Designing a minibinder against HypA

How does a small protein hold on to a surface where greasy side chains, charges of both signs and exposed backbone all lie side by side? It has to cover the nonpolar patches while supplying partners for the polar groups that it takes out of water. That was the problem posed by this site on the hydrogenase maturation factor HypA from Desulfovibrionales.

The target sequence was: MHELSIAQSLLALIEDEMAKHGKEKLITVKVRHGRLSSVVPEALSMAFEVMTADSRLAGAALVMEETPVLLRCRDCSREFTPDPPTAAFAPCPGCGQELGHTVVSGRELYIEYLELE

The starting binder, 66 residues long, was: QMTAEEVDQMMKELLIEYKQAMKNGKLFEAYIIKEEIFEYWFMYNDVLEGKPYKGGQNRRRQLQLQ

Every structure and outcome here was computed rather than measured, so each effect on binding is at best a plausible estimate.

The binder laid two helices against the target's loops and strands, while its tail ran along the target strand around I111. Each candidate was made from the running best and compared with it.

The first candidate carried the substitutions M11V and F42A. In the binder's first helix, M11 rested on target L99, and in its second, F42 lay against target L36 and R107. The pair was predicted to destabilize the complex severely. No reliable binding arrangement emerged. Both side chains had become shorter, so lost nonpolar contact was a likely cause, though neither could be blamed alone.

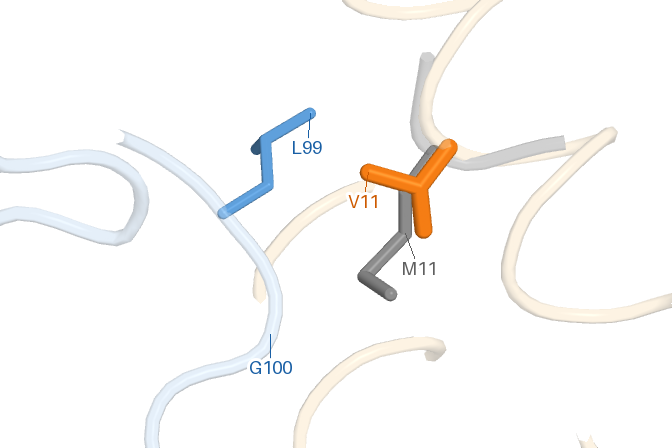
M11V is shown near target L99 and G100, with the old side chain gray, the new one orange and target residues blue. These views use one predicted model apiece and draw its polar contacts as dashes; the discussion ignores those that don't recur across predictions.

Next came D8Q and I37M. Binder D8, in the first helix, formed a salt bridge with target R74, and I37, in the second, touched target F89. This candidate was predicted to destabilize the complex. The methionine reached target F89 and L99, but the glutamine found no lasting partner, and binder W41 lost target G100. The extra packing apparently failed to repay the missing charge pair.

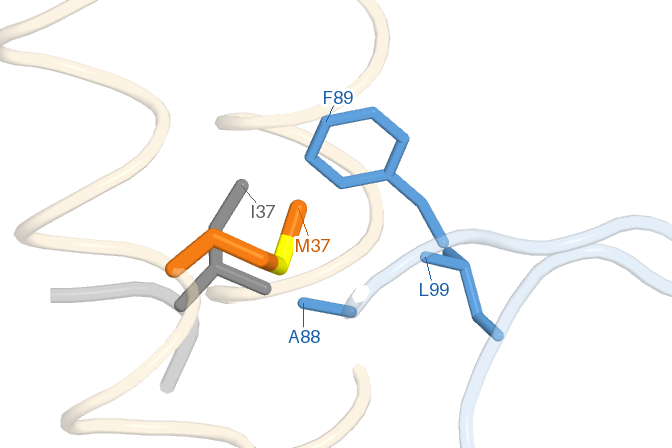
I37M is shown with target A88, F89 and L99.

The third candidate combined W41I with R60E. From the second helix, W41 spread across target L36, L71, A88, G100 and V103 and hydrogen-bonded to the backbone of H101. In the tail, R60 touched target S37 and S38, bonding to the S37 backbone. The prediction was a greatly destabilized complex, with no trustworthy placement of the binder. Isoleucine has neither the broad ring nor the NH of tryptophan, which plausibly mattered here.

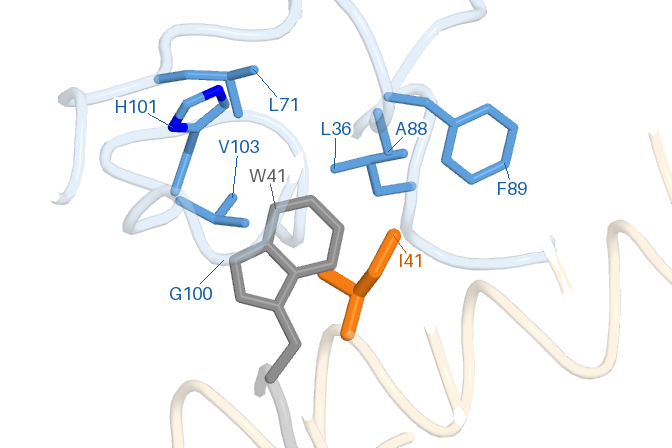
W41I is shown among target L36, L71, A88, F89, G100, H101 and V103.

Then came Y44F and K54S. Binder Y44, in the second helix, lay on target R74 and G100 and hydrogen-bonded to R74, while the loop residue K54 had no regular contact. Together they were predicted to stabilize the complex, and both entered the running best. F44 kept the packing without the hydrogen bond, S54 stayed clear of the target, and binder M11 gained target G100. The hydroxyl seemed dispensable, but either substitution could have supplied the gain.

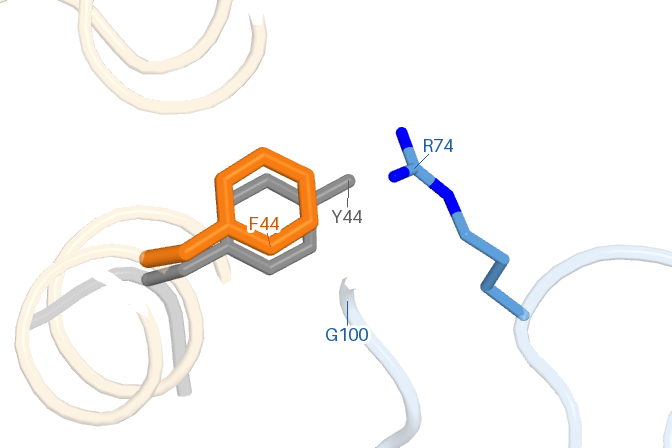
Y44F is shown beside target R74 and G100.

On that background came K12T and F42Y. Binder K12, in the first helix, only grazed target L99, while F42 met target L36 and R107. These changes were predicted to destabilize the complex sharply, and the binder could not be placed with confidence. An added hydroxyl may have been awkward beside the target leucine, or threonine, a poor helix former, may have unsettled its helix.

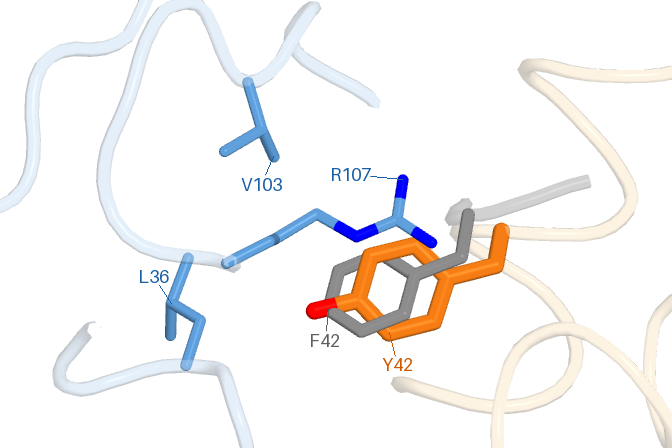
F42Y is shown with target L36, V103 and R107.

The sixth candidate paired K34R with R60E. Binder K34, in the second helix, brushed target A88, and R60 now touched target H2 and S38, with a hydrogen bond to H2. The substitutions were predicted to stabilize the complex and were carried forward alongside Y44F and K54S. R34 settled on target F89, while E60 hardly reached H2. Binder F38 also gained target P85, and W41 gained target A87. A closer fit to that loop might explain the result, although the two effects were not separated. Since R60E was tolerated here, W41I looked the likelier cause of the third candidate's loss.

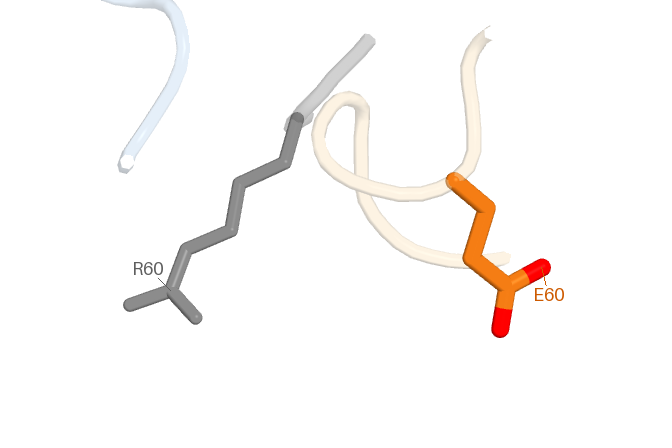
R60E is shown with the old binder laid onto the new pose and no target residue near enough to draw.

L15Y and N45E followed. In the first helix, L15 nestled against target F89, E98 and L99. In the second, N45 touched target V103 and hydrogen-bonded to the backbone of H101 and V103. A large destabilization was predicted, with no dependable structure to inspect. Tyrosine may have been too bulky, and glutamate cannot donate hydrogen bonds as the asparagine amide can.

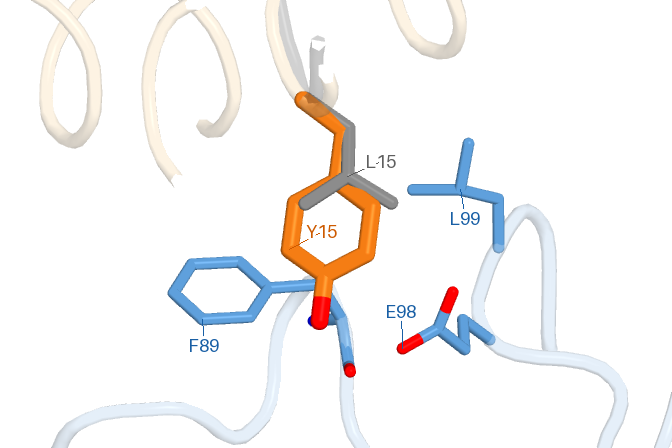
L15Y is shown near target F89, E98 and L99.

The eighth candidate introduced R34E and L65G, where binder R34 had leaned on target F89 and the tail's L65 on target I111. It was predicted to destabilize the complex strongly. E34 touched target A88 and bonded to its backbone, G65 made no persistent contact, and the recently gained contacts with target P85 and A87 vanished. A looser grip on that loop and a more flexible tail could both have contributed.

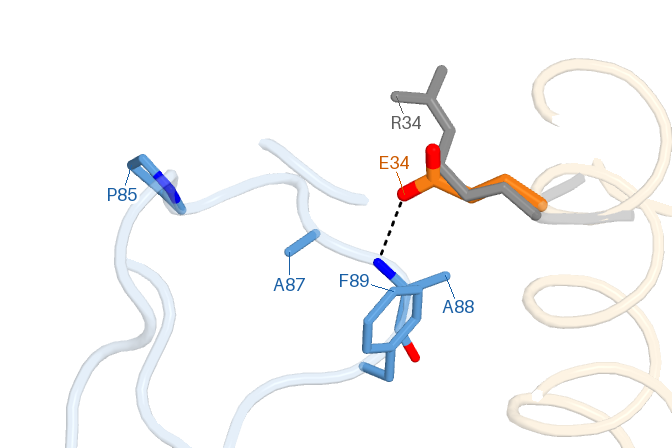
R34E is shown with target P85, A87, A88 and F89.

F38R and W41R changed neighboring turns of the second helix. Binder F38 covered target P85, A87 and A88, and W41 occupied its broad site between target L36, L71 and V103. Here the complex was predicted to be heavily destabilized, and no credible pose was found. Burying positive charges against such a nonpolar surface was probably too costly.

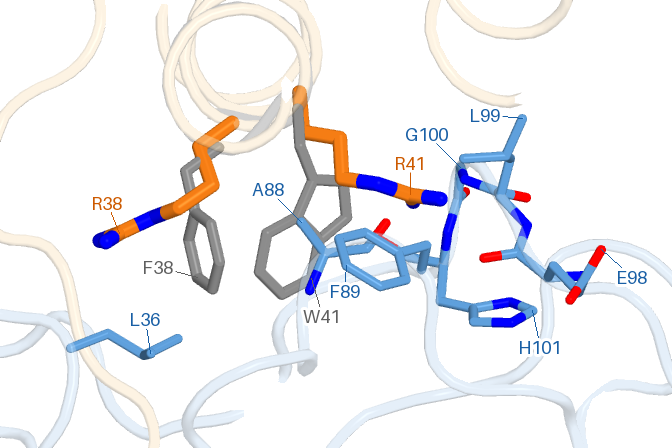
W41R and F38R are shown with target L36, A88, F89 and E98 through H101.

The tenth candidate altered the tail with L63I and Q64K. Binder L63 sat among target S9, L10, L13, L109 and Y110, while Q64 paired its backbone with those of target L109 and I111. Predicted stability was essentially unchanged, and the running best stayed as it was. I63 gave up target L13 but reached I6, V31 and I111, and K64 kept the backbone bond to I111 alone. The pocket seemed to accept another nonpolar shape of equal size, and backbone pairing did not appear to require glutamine.

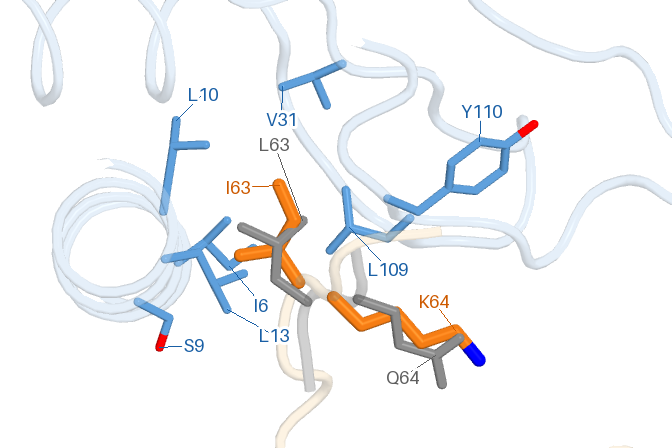
L63I and Q64K are shown with target I6, S9, L10, L13, V31, L109 and Y110.

F42D and R61Y both concerned target R107. Binder F42 touched it along with target L36, and the tail's R61 lay against it despite their like charges. The combination was predicted to destabilize the complex markedly. D42 did form a salt bridge with target R107, but it lost L36, and Y61 turned toward target H2 and S38. Better charge matching apparently could not replace the lost packing.

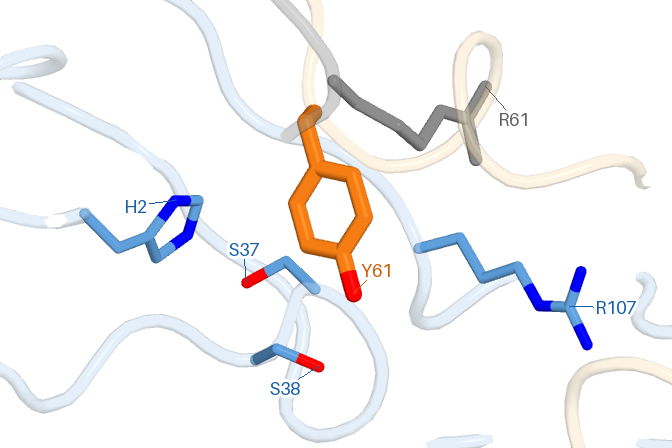
R61Y is shown with target H2, S37, S38 and R107.

In the twelfth candidate the substitutions were D46K and Q64W. Binder D46, in the second helix, made a salt bridge with target R107, and Q64 paired with the target strand. They were predicted to destabilize the complex greatly, leaving its geometry uncertain. Lysine would have turned an attraction into a repulsion, a reasonable explanation, though the bulky tryptophan might also have disturbed the tail.

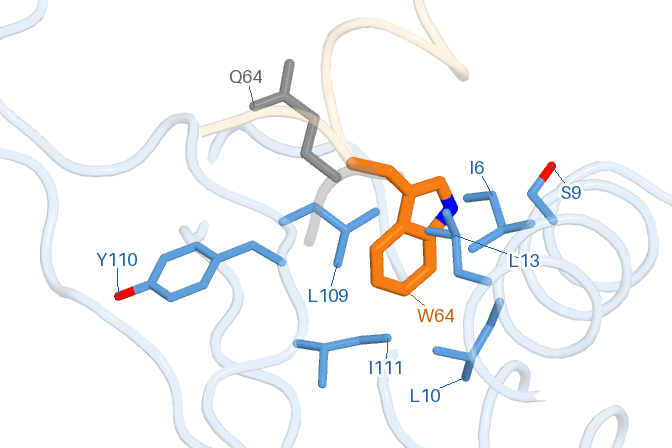
Q64W is shown with target I6, S9, L10, L13 and L109 through I111.

M11S and K12D replaced adjacent residues of the first helix, both then resting on target L99. A severe loss of stability was predicted, without a convincing pose. Short polar side chains presumably could not cover that leucine as methionine and the carbon stem of lysine had.

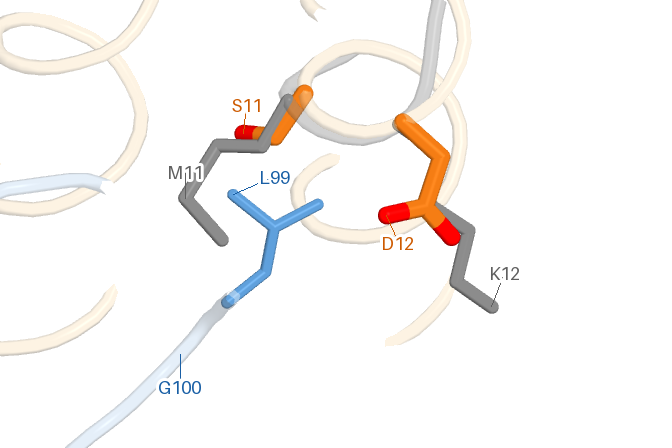
M11S and K12D are shown near target L99 and G100.

Next were F38I and F44L. Binder F38 lay over target P85, A87 and A88, and F44 over target R74 and G100. Exchanging these rings was predicted to destabilize the complex by a wide margin. I38 retained only target A88, and L44 scarcely reached G100. Binder I37 and W41 also lost some contact with the target loop. Being nonpolar was seemingly not enough, and the reach or flat face of a ring probably mattered at one or both sites.

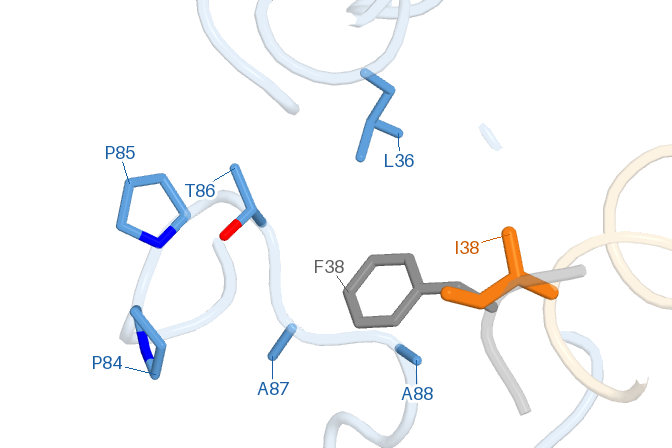
F38I is shown with target L36 and P84 through A88.

The fifteenth candidate joined D46Y, at the binder's salt bridge to target R107, with L63V, in the pocket by target L10 and L13. The complex was predicted to be much less stable, and the binder's position was unresolved. Losing the acid was a plausible cause. Valine might also have underfilled a pocket that had accepted isoleucine.

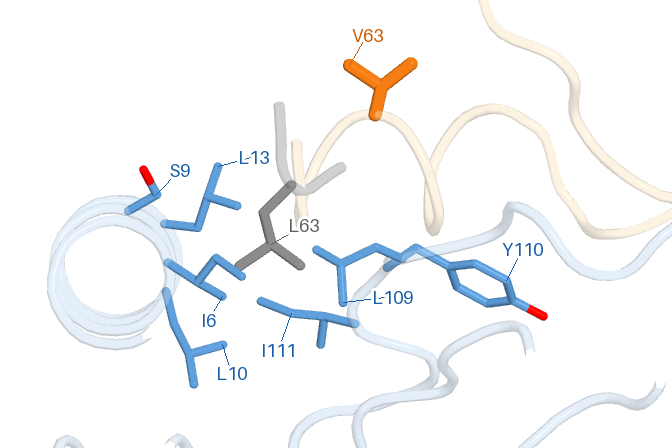
L63V is shown among target I6, S9, L10, L13 and L109 through I111.

F42I came with Q62R. Binder F42 spanned target L36 and R107, whereas Q62, in the tail, only skimmed target L109. This pair was predicted to destabilize the complex substantially. R62 remained marginal, and I42 kept target R107 but lost L36. Binder F38 picked up target L36 while losing P85, suggesting that the smaller side chain at position 42 had shifted the neighboring packing.

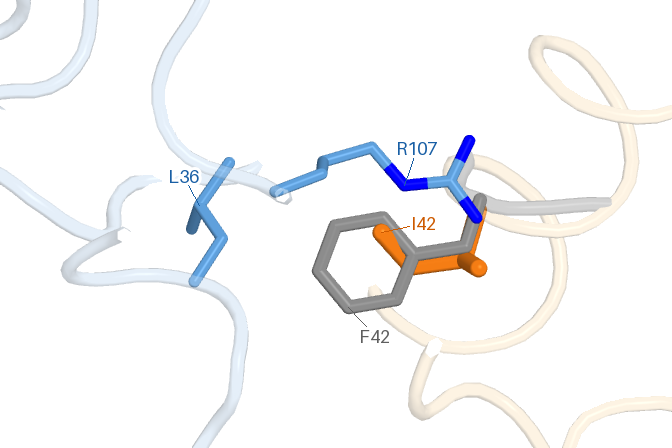
F42I is shown beside target L36 and R107.

The seventeenth candidate contained M11Y and L15K. Binder M11 touched target L99, and L15 touched target F89, E98 and L99. Strong destabilization was the predicted result. Y11 reached target L99 and G100, while K15 kept F89 and formed a salt bridge with E98 but lost L99. Binder R34 moved from target F89 to T86 and A88. As with D42, a new salt bridge may have been poor compensation for disturbed nonpolar packing.

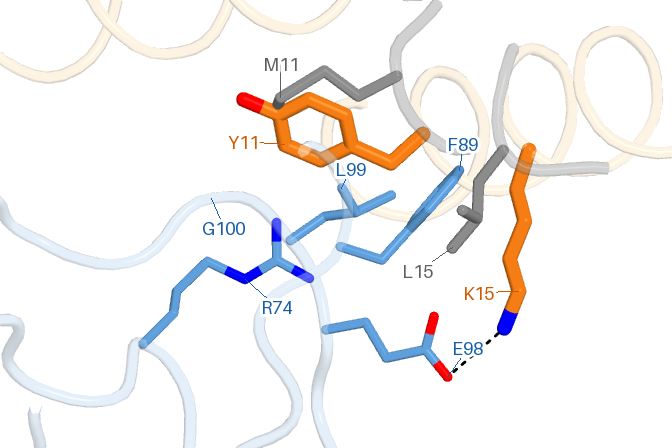
L15K and M11Y are shown with target R74, F89, E98, L99 and G100.

K19V and R61G each removed a positive charge. In the first helix, K19 formed a salt bridge with target E98, and in the tail, R61 lay alongside target R107. The changes were predicted to destabilize the complex profoundly. Neither new residue held on to the target, and binder M11, L15 and R34 lost target L99, E98 and F89, respectively. Any relief of repulsion was probably outweighed by the lost salt bridge, lost packing or a floppier tail.

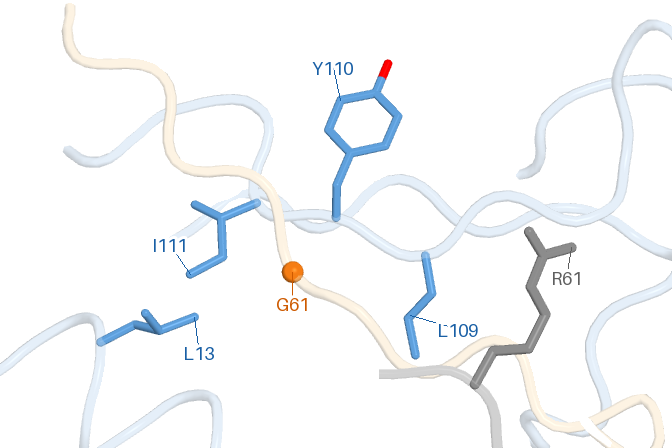
R61G is shown with target L13, L109, Y110 and I111.

Another candidate carried L27F and M43Q, at second-helix positions with no sustained contact with the target. It was predicted to destabilize the complex severely. The new residues made no lasting contact either, although binder F38 lost target P85 and W41 lost target A87. The contacts did not readily explain so large an effect, and a change in the binder's own packing was only a possibility.

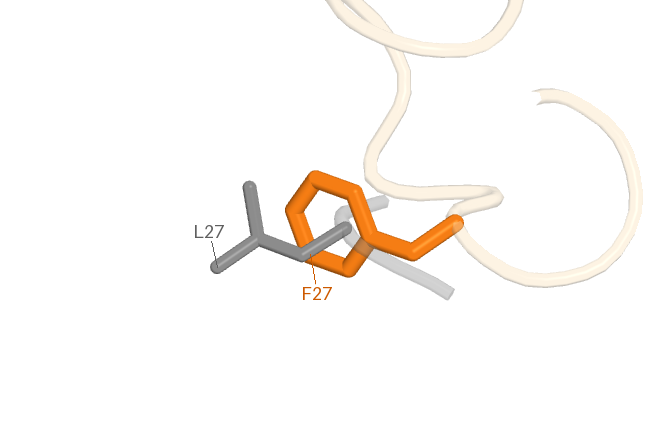
L27F is shown with no target residue close enough to draw.

The best design overall was therefore the sixth candidate, carrying K34R, Y44F, K54S and R60E. Its interface was modelled with confidence, and its complex was predicted to be far more stable than the starting one.

Its sequence was: QMTAEEVDQMMKELLIEYKQAMKNGKLFEAYIIREEIFEYWFMFNDVLEGKPYSGGQNRERQLQLQ

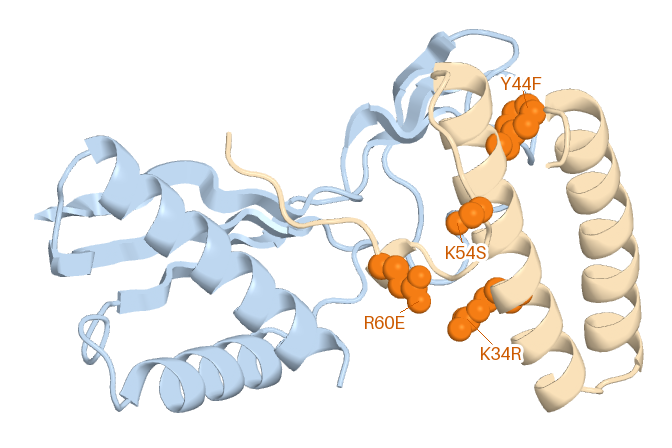
The whole final complex is shown with the target pale blue, the binder pale orange and the side chains changed from the start as orange spheres.

So what did this target want? Because substitutions came in pairs, the lessons for single positions remained inferences. The predictions favored an aromatic face on the binder's second helix: F38 on the target loop from P85 to A88, W41 among target L36, L71 and V103, F42 across target L36 and R107, and F44, with no need for a hydroxyl, on target R74. They also favored nonpolar M11 and L15 over target L99, with binder I37 and the long side chain of R34 against target F89.

Around that core, the favored design kept binder D8, K19 and D46 opposite target R74, E98 and R107, and the amide of binder N45 on the target backbone. Its tail paired with the strand at target I111, placing L65 on that residue and accepting leucine or isoleucine at position 63. The predictions argued against shrinking or charging the aromatic face, trading nonpolar packing for new salt bridges, removing the existing charge pairs, putting glycine in the tail, and assuming that a residue away from the interface was free to change.